User: The target is a DUF4351 domain-containing protein from Oscillatoriales, possibly just one domain of it. What is its binding site like?

Target: EASEEVFRRRLDLVESILVSKFPQLSLEEIREMLDITQVRLEDTRFYRDVLQKGREEGREEAQTQMLLRLLTRRCGELSDMQRQQVISLNSGQRDELAEALLDFRGMEDLVHWLQSI

Starting binder: SRRIYEKLSPEDFAEMRRILEAAIELAGTAAREFRREGNEDGFSEALHIFVALNDILEELDEAERARFQ

Predicted complex (target, then binder):
């Protein structure tokens, strides 16, 4: 509870820092770039209701695609085999991968992680 | 493709990247803390923000390449 409020306050500071550091940019322009407060798929009431009332598979597919995108950014292009391994993970393994990728620095970290499971 | 990137000098790109990288680190640290505390809602929120900030950083890097190489 307190740590959530601290996190949100620190995120608000990022916007303020950008406004201060880039006087050539308007607040509106900075907010458009950041667009993180308008998470389009998860914040819509309709989308969330459909996923929660639908199937666990829909939520799992969304999580898997998000993980693949994040892994590509942190590690580079994944091979077909690596993609299939990530797609085949169960829910607990996906949760573990999500946490682990926060510490990944490159492809070797993904390779090591995939070998350990 | 955003017009704001046309207003940035090379030094501005570097500074914005540094700020975004710090924000990404903040989100990642928060996600880890929320998970350790058993706060799954906080973890999900922080992970989402982590992903969104990484997307913004990628956009910034693409814009820099388009303008300067």
């Amino acid at each position: 509870e307190a740590s959530e409020e601290v996190f949100r306050r620190r995120l608000d500071l990022v916007e303020s820092i950008l406004v201060s550091k880039f006087p050539q940019l308007s607040l509106e322009e900075i907010r458009e770039m950041l667009d993180i407060t308008q998470v389009r798929l998860e914040d819509t009431r309709f989308y969330r209701d459909v996923l929660q009332k639908g199937r666990e598979e829909g939520r799992e597919e969304a999580q898997t695609q998000m993980l693949l995108r994040l892994l590509t950014r942190r590690c580079g292009e994944l091979s077909d085999m690596q993609r299939q391994q990530v797609i085949s993970l169960n829910s607990g393994q996906r949760d573990e991968l999500a946490e682990a990728l926060l510490d990944f620095r490159g492809m070797e970290d993904l390779v090591h992680w995939l070998q350990s499971i | 493709s955003r017009r704001i990137y046309e207003k940035l000098s090379p030094e501005d790109f570097a500074e914005m990247r540094r700020i975004l990288e710090a924000a990404i680190e903040l989100a990642g640290t928060a996600a880890r803390e929320f998970r350790r505390e058993g706060n799954e809602d906080g973890f999900s929120e922080a992970l989402h923000i982590f992903v969104a900030l990484n997307d913004i950083l990628e956009e910034l890097d693409e814009a820099e390449r388009a303008r300067f190489q």

Model: The site is mostly helical, with hydrophobic patches around target F7, L18, M33, L70 and L102, bordered by charged residues. All structures and binding changes here are computed, not measured. Each mutant is compared with the parent, the best design so far.

User: Take L to Q at position 8 and R to A at 18. Binder L8 grazes target F22, Q24 and L25; R18 has no steady contact. Better, worse or the same?

Model: Far worse, in the prediction, with no reliable pose. Such sparse contacts don't explain it, though L8 may support the binder's own fold.

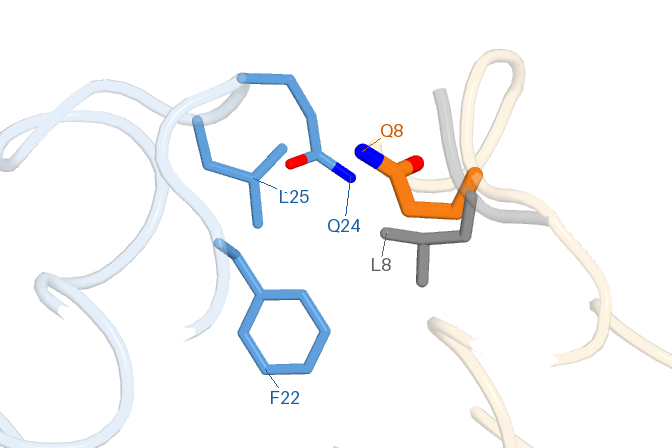
L to Q at position 8, overlaid on the parent's pose near target F22, Q24 and L25, with old side chains gray, new ones orange and target residues blue. Throughout, dashed lines are the polar contacts of just the one model drawn; a bond that most other predictions lack is treated as absent in the text.

User: Would K to N at position 7, F to V at 34 and R to N at 35 hurt? K7 and R35 form salt bridges with target E29 and E99, and F34 rests on target S3, E4 and F7.

Model: Yes, they're predicted to hurt badly, leaving no convincing pose. Removing two charge pairs and an aromatic ring together is probably too costly.

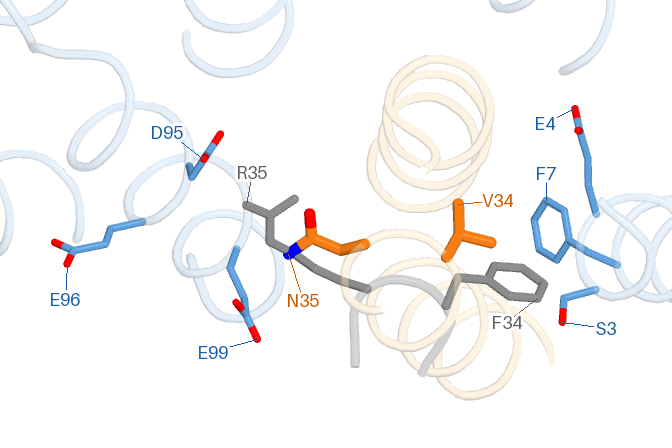
R to N at position 35 and F to V at 34, near target F7 and E99.

User: With F to L at positions 34 and 50, which way would binding move? F34 touches that same patch, and F50 touches target L102.

Model: Probably nowhere. L34 keeps target S3 and E4 but loses F7, and L50 only brushes target L102. New packing by binder F43 and L47 may compensate.

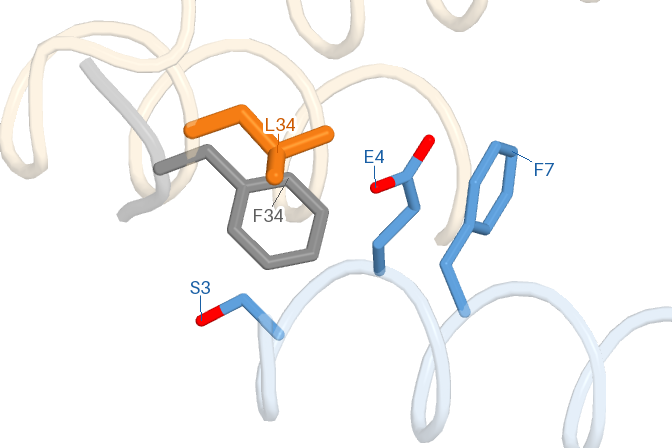
F to L at position 34, beside target S3, E4 and F7.

User: What follows from I to A at position 4 and E to Y at 58? I4 sits against target L25, E29 and M33; E58 pairs with target R73.

Model: Decline, by prediction. A4 hardly reaches its patch, and Y58 trades the salt bridge for packing on target R69. Either loss could matter.

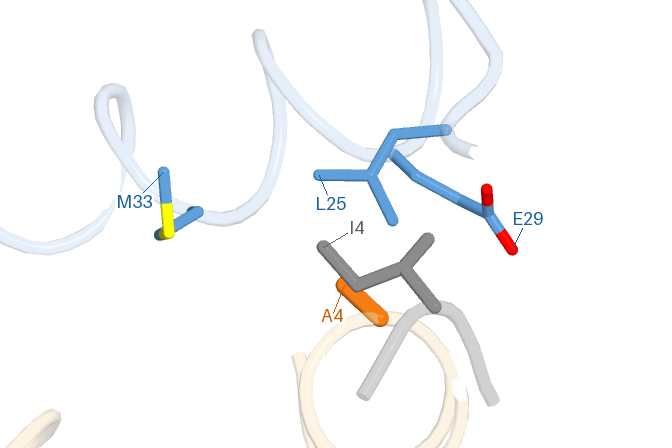
I to A at position 4, beside target L25, E29 and M33.

User: Are M to Y at position 16 and H to Y at 48 an upgrade? M16 contacts target L18, F22 and M33; H48 contacts target M66.

Model: No, a predicted downgrade, with no trustworthy pose. A rigid tyrosine may fit poorly where flexible methionine nestles, but neither swap is isolated.

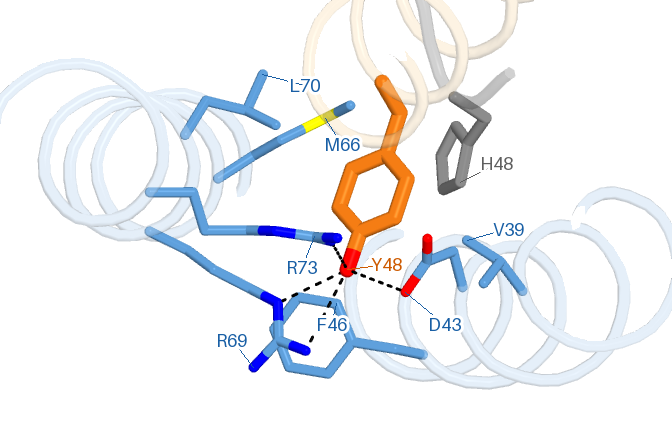
H to Y at position 48, near target M66, R69 and L70.

User: How about A to E at position 27, A to L at 30 and E to G at 45? Both alanines touch target F7, and E45 pairs with target R8.

Model: About the same predicted binding. E27 forms a salt bridge with target R10 and L30 packs against it, perhaps offsetting the lost R8 pair and F7 contacts.

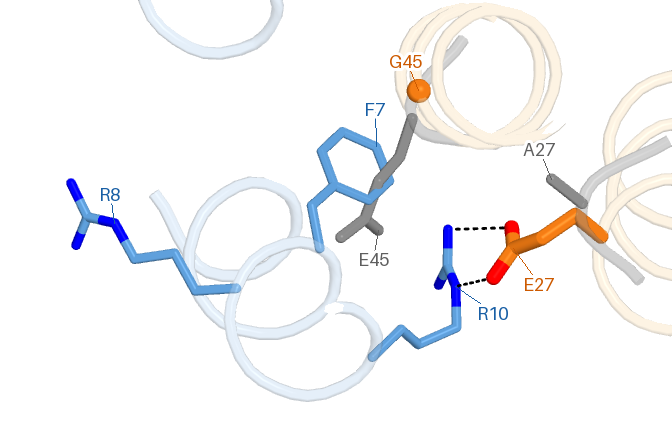
A to E at position 27 and E to G at 45, near target F7, R8 and R10.

User: Would G to A at position 42 and H to E at 48 hurt? G42 skims target E4, and H48 lies against target M66.

Model: No, they should help, and this mutant becomes the parent. A42 packs against target E4, while E48 pairs with target R69 and touches L70. Alanine likely steadies the helix, and an acid suits the nearby arginines.

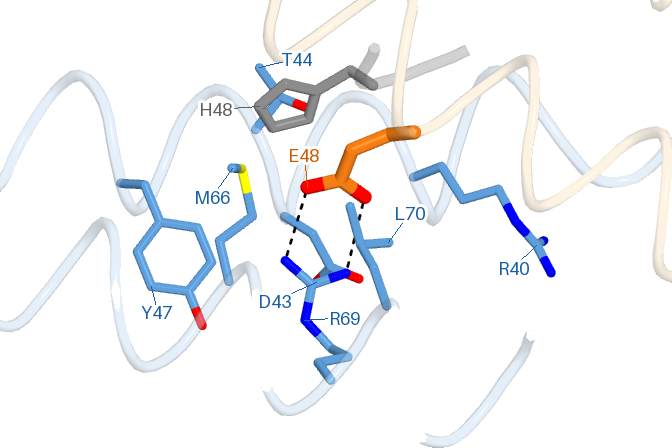
H to E at position 48, near target M66, R69 and L70.

User: Where does binding go with L to M at position 8, E to V at 15 and E to K at 48? L8 grazes the target's F22 loop; E15 and E48 pair with target K21 and R69.

Model: Sharply downward, most likely. Both salt bridges vanish: V15 retains only target F22, and K48 scarcely touches target M66 and L70, plausibly repelled by the arginines. M8 just brushes target Q24.

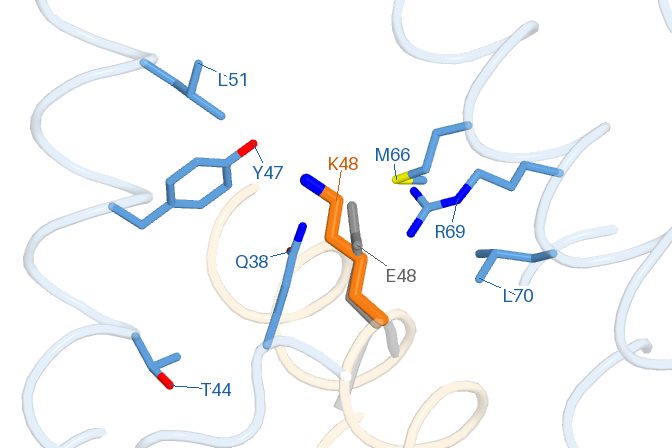
E to K at position 48, near target M66, R69 and L70.

User: A verdict on L to Y at position 26 with A to G at 46? Both old residues touch target F7, and L26 also meets target R10.

Model: Decline, as modelled. Y26 keeps both partners, but G46 nearly loses target F7, as does binder A27. Glycine may leave a gap and loosen the helix.

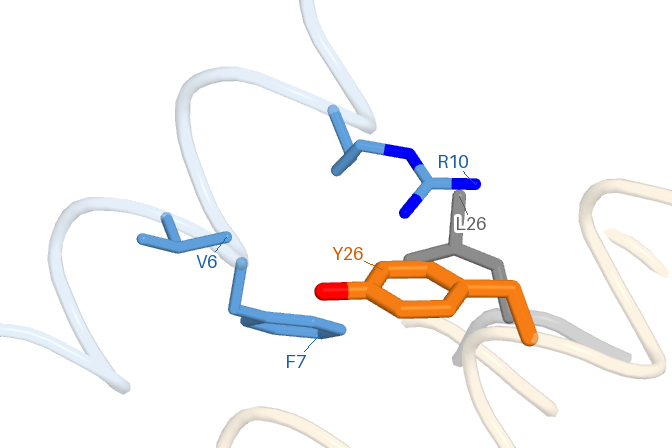
L to Y at position 26, beside target V6, F7 and R10.

User: Consider I to V at position 19, E to I at 45, E to R at 48 and F to E at 50. I19 contacts target I17, L18, K21 and F22; the glutamates pair with target R8 and R69; F50 touches target L102. An upgrade?

Model: No, a large predicted downgrade. V19 loses target F22, and I45 and R48 give up their salt bridges. E50 gains one with target R74, apparently too little to replace those and the L102 packing.

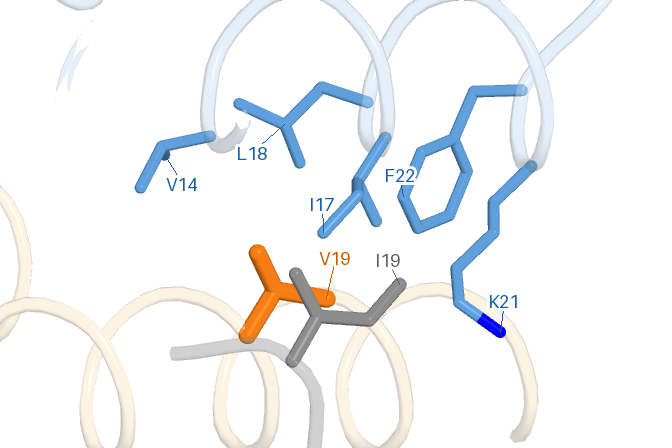
I to V at position 19, near target I17, L18, K21 and F22.

User: What about L to Q at position 8, by the target's F22 loop, with I to V at 19, on the neighboring I17 and L18 patch?

Model: Far worse, by prediction, with no dependable pose. Both swaps trim hydrophobic surface in one region, which may unsettle it. Their separate effects remain unknown.

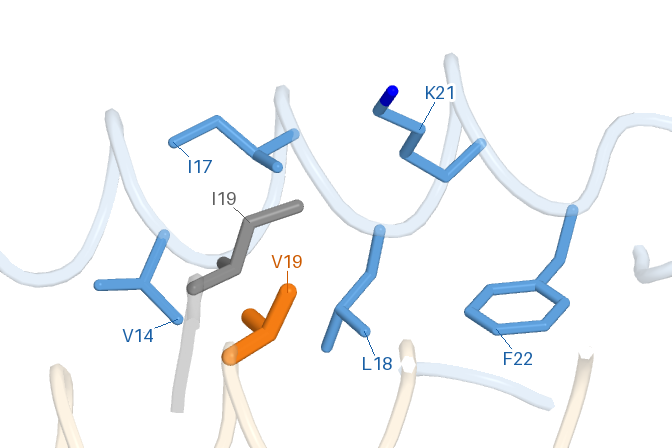
I to V at position 19, near target V14, I17, L18 and F22.

User: Would E to S at position 40, A to S at 52 and I to T at 56 hurt? E40 has no steady contact, A52 touches target I36, and I56 touches target M33 and L34.

Model: No, they're expected to help, making this the new parent. S52 hydrogen-bonds to target R73, and T56 bonds to the backbone of target M33 while still packing against it. S40 stays unengaged. Small hydroxyl groups seem suited to this partly polar edge.

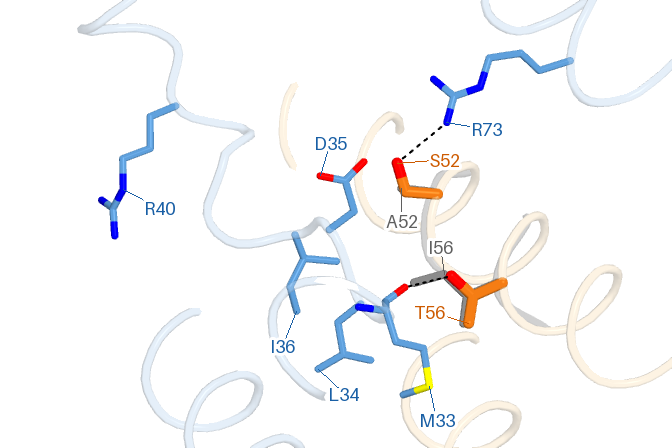
A to S at position 52 and I to T at 56, near target M33, I36 and R73.

User: Which direction for I to R at position 19, L to W at 20 and D to S at 55? I19 rests on target I17 and L18, L20 grazes target L34, and D55 pairs with target R73.

Model: Steeply downward, most likely. W20 gains packing on target L18, M33 and L34, but R19 puts positive charge near target K21, and the salt bridges from binder positions 15 and 55 disappear. The electrostatic costs probably dominate.

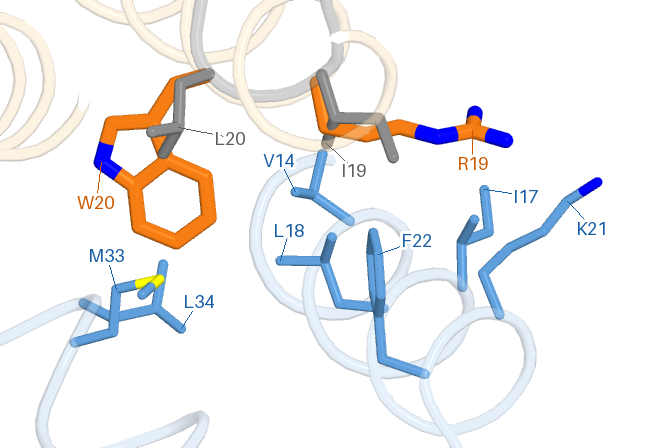
I to R at position 19 and L to W at 20, near target L18, K21 and M33.

User: Try L to D at position 8, L to G at 20, R to P at 35 and I to E at 49. The leucines barely reach the target, R35 pairs with target E99, and I49 contacts target F7, L11, I36 and V39. Your verdict?

Model: A severe predicted decline, with no credible pose. Glycine and proline can disrupt helices, and E49 would push charge into a hydrophobic pocket.

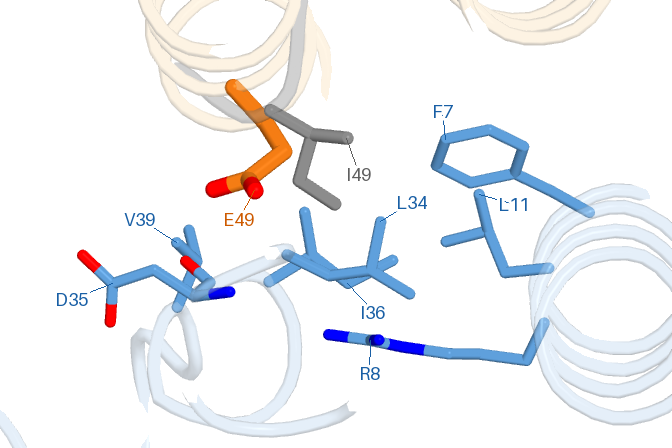
I to E at position 49, overlaid on the parent's pose near target F7, L11, I36 and V39.

User: Are E to Q at position 48, F to Y at 50, S to A at 52 and T to I at 56 an upgrade? E48 pairs with target R69, F50 touches target L102, and S52 and T56 hydrogen-bond to target R73 and M33.

Model: No, a major downgrade is predicted. Y50 adds a hydrogen bond to target R74 and packing on L70, but Q48, A52 and I56 lose their polar links. That suggests those links matter collectively.

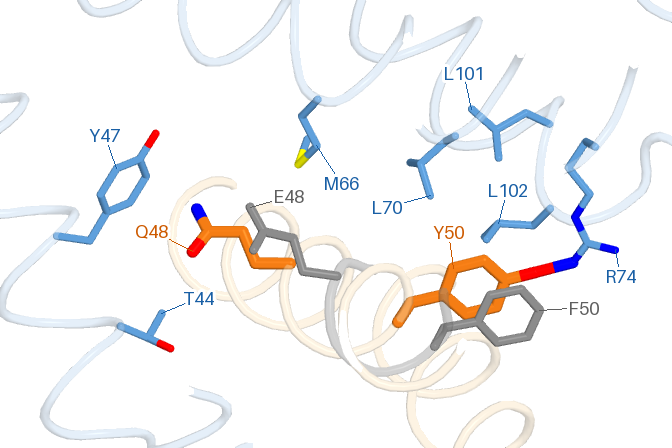
E to Q at position 48 and F to Y at 50, near target M66, L70, R74 and L102.

User: Take R to E at position 35, S to K at 44, E to R at 45 and N to D at 54. The old residues contact target E99, M66, V39 and R74, respectively. Better, worse or the same?

Model: Worse, in the model, and the pose shifts. K44 pairs with target E42 and D54 with target R69 and R73, but R45 has no steady partner. E35 moves to target Q63, perhaps repelled by E99, and packing on target F7 and L102 thins.

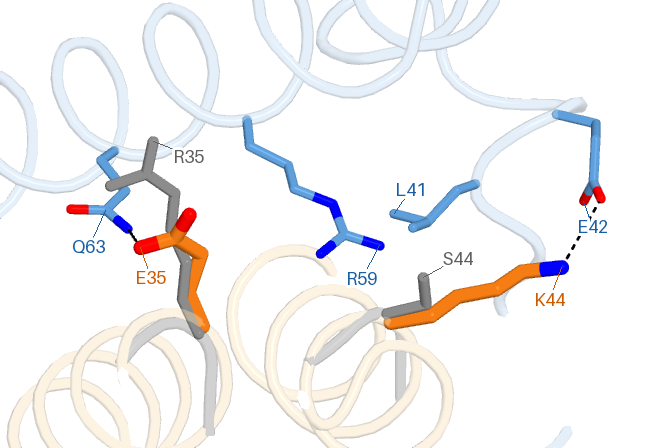
R to E at position 35 and S to K at 44, with the parent overlaid on the new pose, near target E42 and Q63.

User: Would L to Y at position 26, S to L at 44, I to V at 49 and F to W at 50 hurt? L26 and I49 touch target F7, S44 touches target M66, and F50 touches target L102.

Model: No, they should help, and this mutant takes over as parent. L44 adds target Y47, W50 spans target R74, L101 and L102, and V49 stays in its pocket. Broader hydrophobic coverage is the likely reason. Y26 keeps target F7 and R10; its presence here suggests the earlier decline owed more to G46.

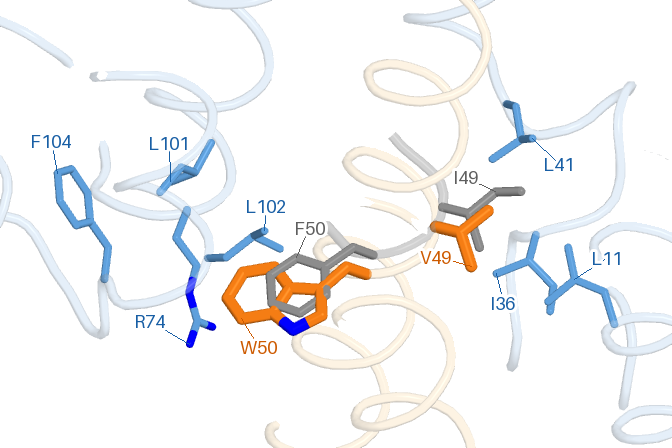
I to V at position 49 and F to W at 50, near target L11, I36, L101 and L102.

User: Where does binding move with E to K at position 15, F to R at 43, L to T at 44 and E to M at 58? The glutamates pair with target K21 and R74, F43 touches target A98, and L44 touches target Y47 and M66.

Model: Far downward, most likely. R43 gains salt bridges with target D95 and E99, but K15 and M58 lose theirs, and T44 loses target Y47. The new pairs apparently can't cover those losses.

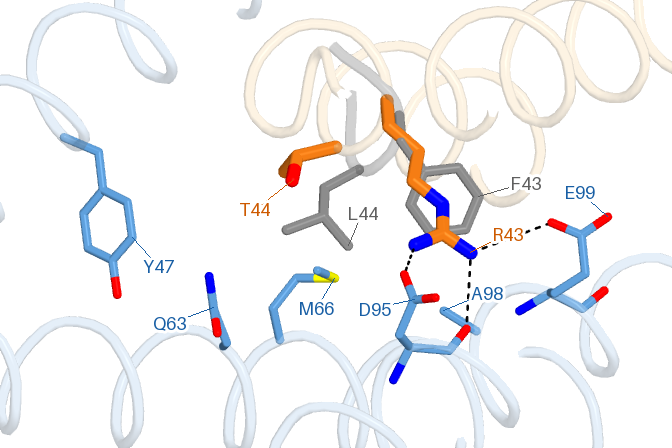
F to R at position 43 and L to T at 44, near target Y47, M66, D95 and E99.

User: Sum up I to L at position 19, D to V at 41, L to I at 44 and V to M at 49. I19 touches target I17 and L18, D41 bonds with target Y47 and R59, L44 touches target Y47 and M66, and V49 contacts target F7, L11, I36 and L41.

Model: A large predicted decline. I44 keeps its partners, but L19 loses target L18, M49 loses target I36 and L41, and V41 trades polar bonds for packing on target R48 and L51. Shape seems to matter alongside hydrophobicity.

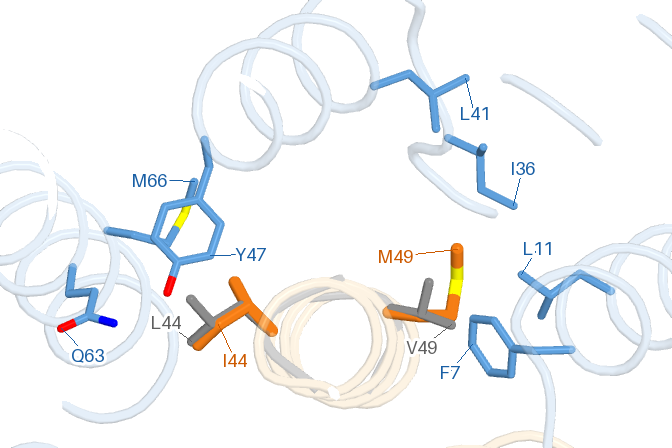
V to M at position 49 and L to I at 44, near target F7, I36, L41 and Y47.

User: Which design comes out best overall?

Model: The parent carrying Y26, S40, A42, L44, E48, V49, W50, S52 and T56. It is predicted to bind far better than the start, with a confidently modelled interface.

Its sequence: SRRIYEKLSPEDFAEMRRILEAAIEYAGTAAREFRREGNSDAFLEALEVWVSLNDTLEELDEAERARFQ

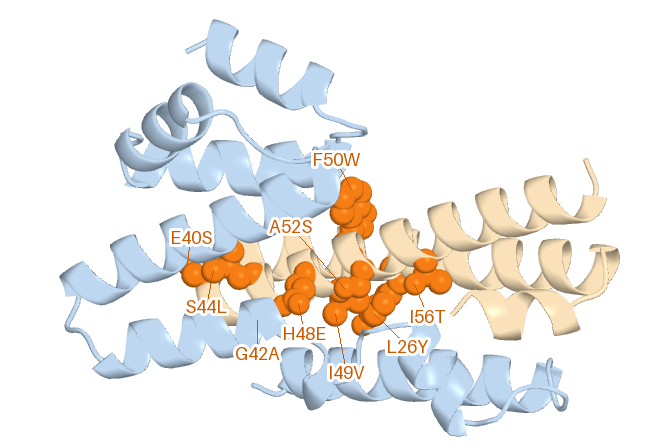
The final complex, with the target pale blue, the binder pale orange and changed side chains as orange spheres.

User: So what does this target want from a binder?

Model: The predictions favor well-fitted hydrophobic packing. Binder I4, M16 and I19 cover the target's L18, F22 and M33 region; Y26, F34, A46 and V49 surround target F7; L44 meets target Y47 and M66; and L47 and W50 cover target L101 and L102.

Around that, they favor matched charges: binder K7 for target E29, E15 for target K21, R32 and R35 for the acids around target E99, and D41 for target R59. Acids at binder positions 48, 55 and 58 suit target R73 and R74, with small hydrogen-bonding side chains at 52 and 56.

They disfavor positive charge at binder positions 15, 19 and 48, charge in the pocket at 49, and new glycines or prolines in helices. Every mutant changing binder L8 or I19 falls sharply, so both look worth keeping, although no swap is examined alone.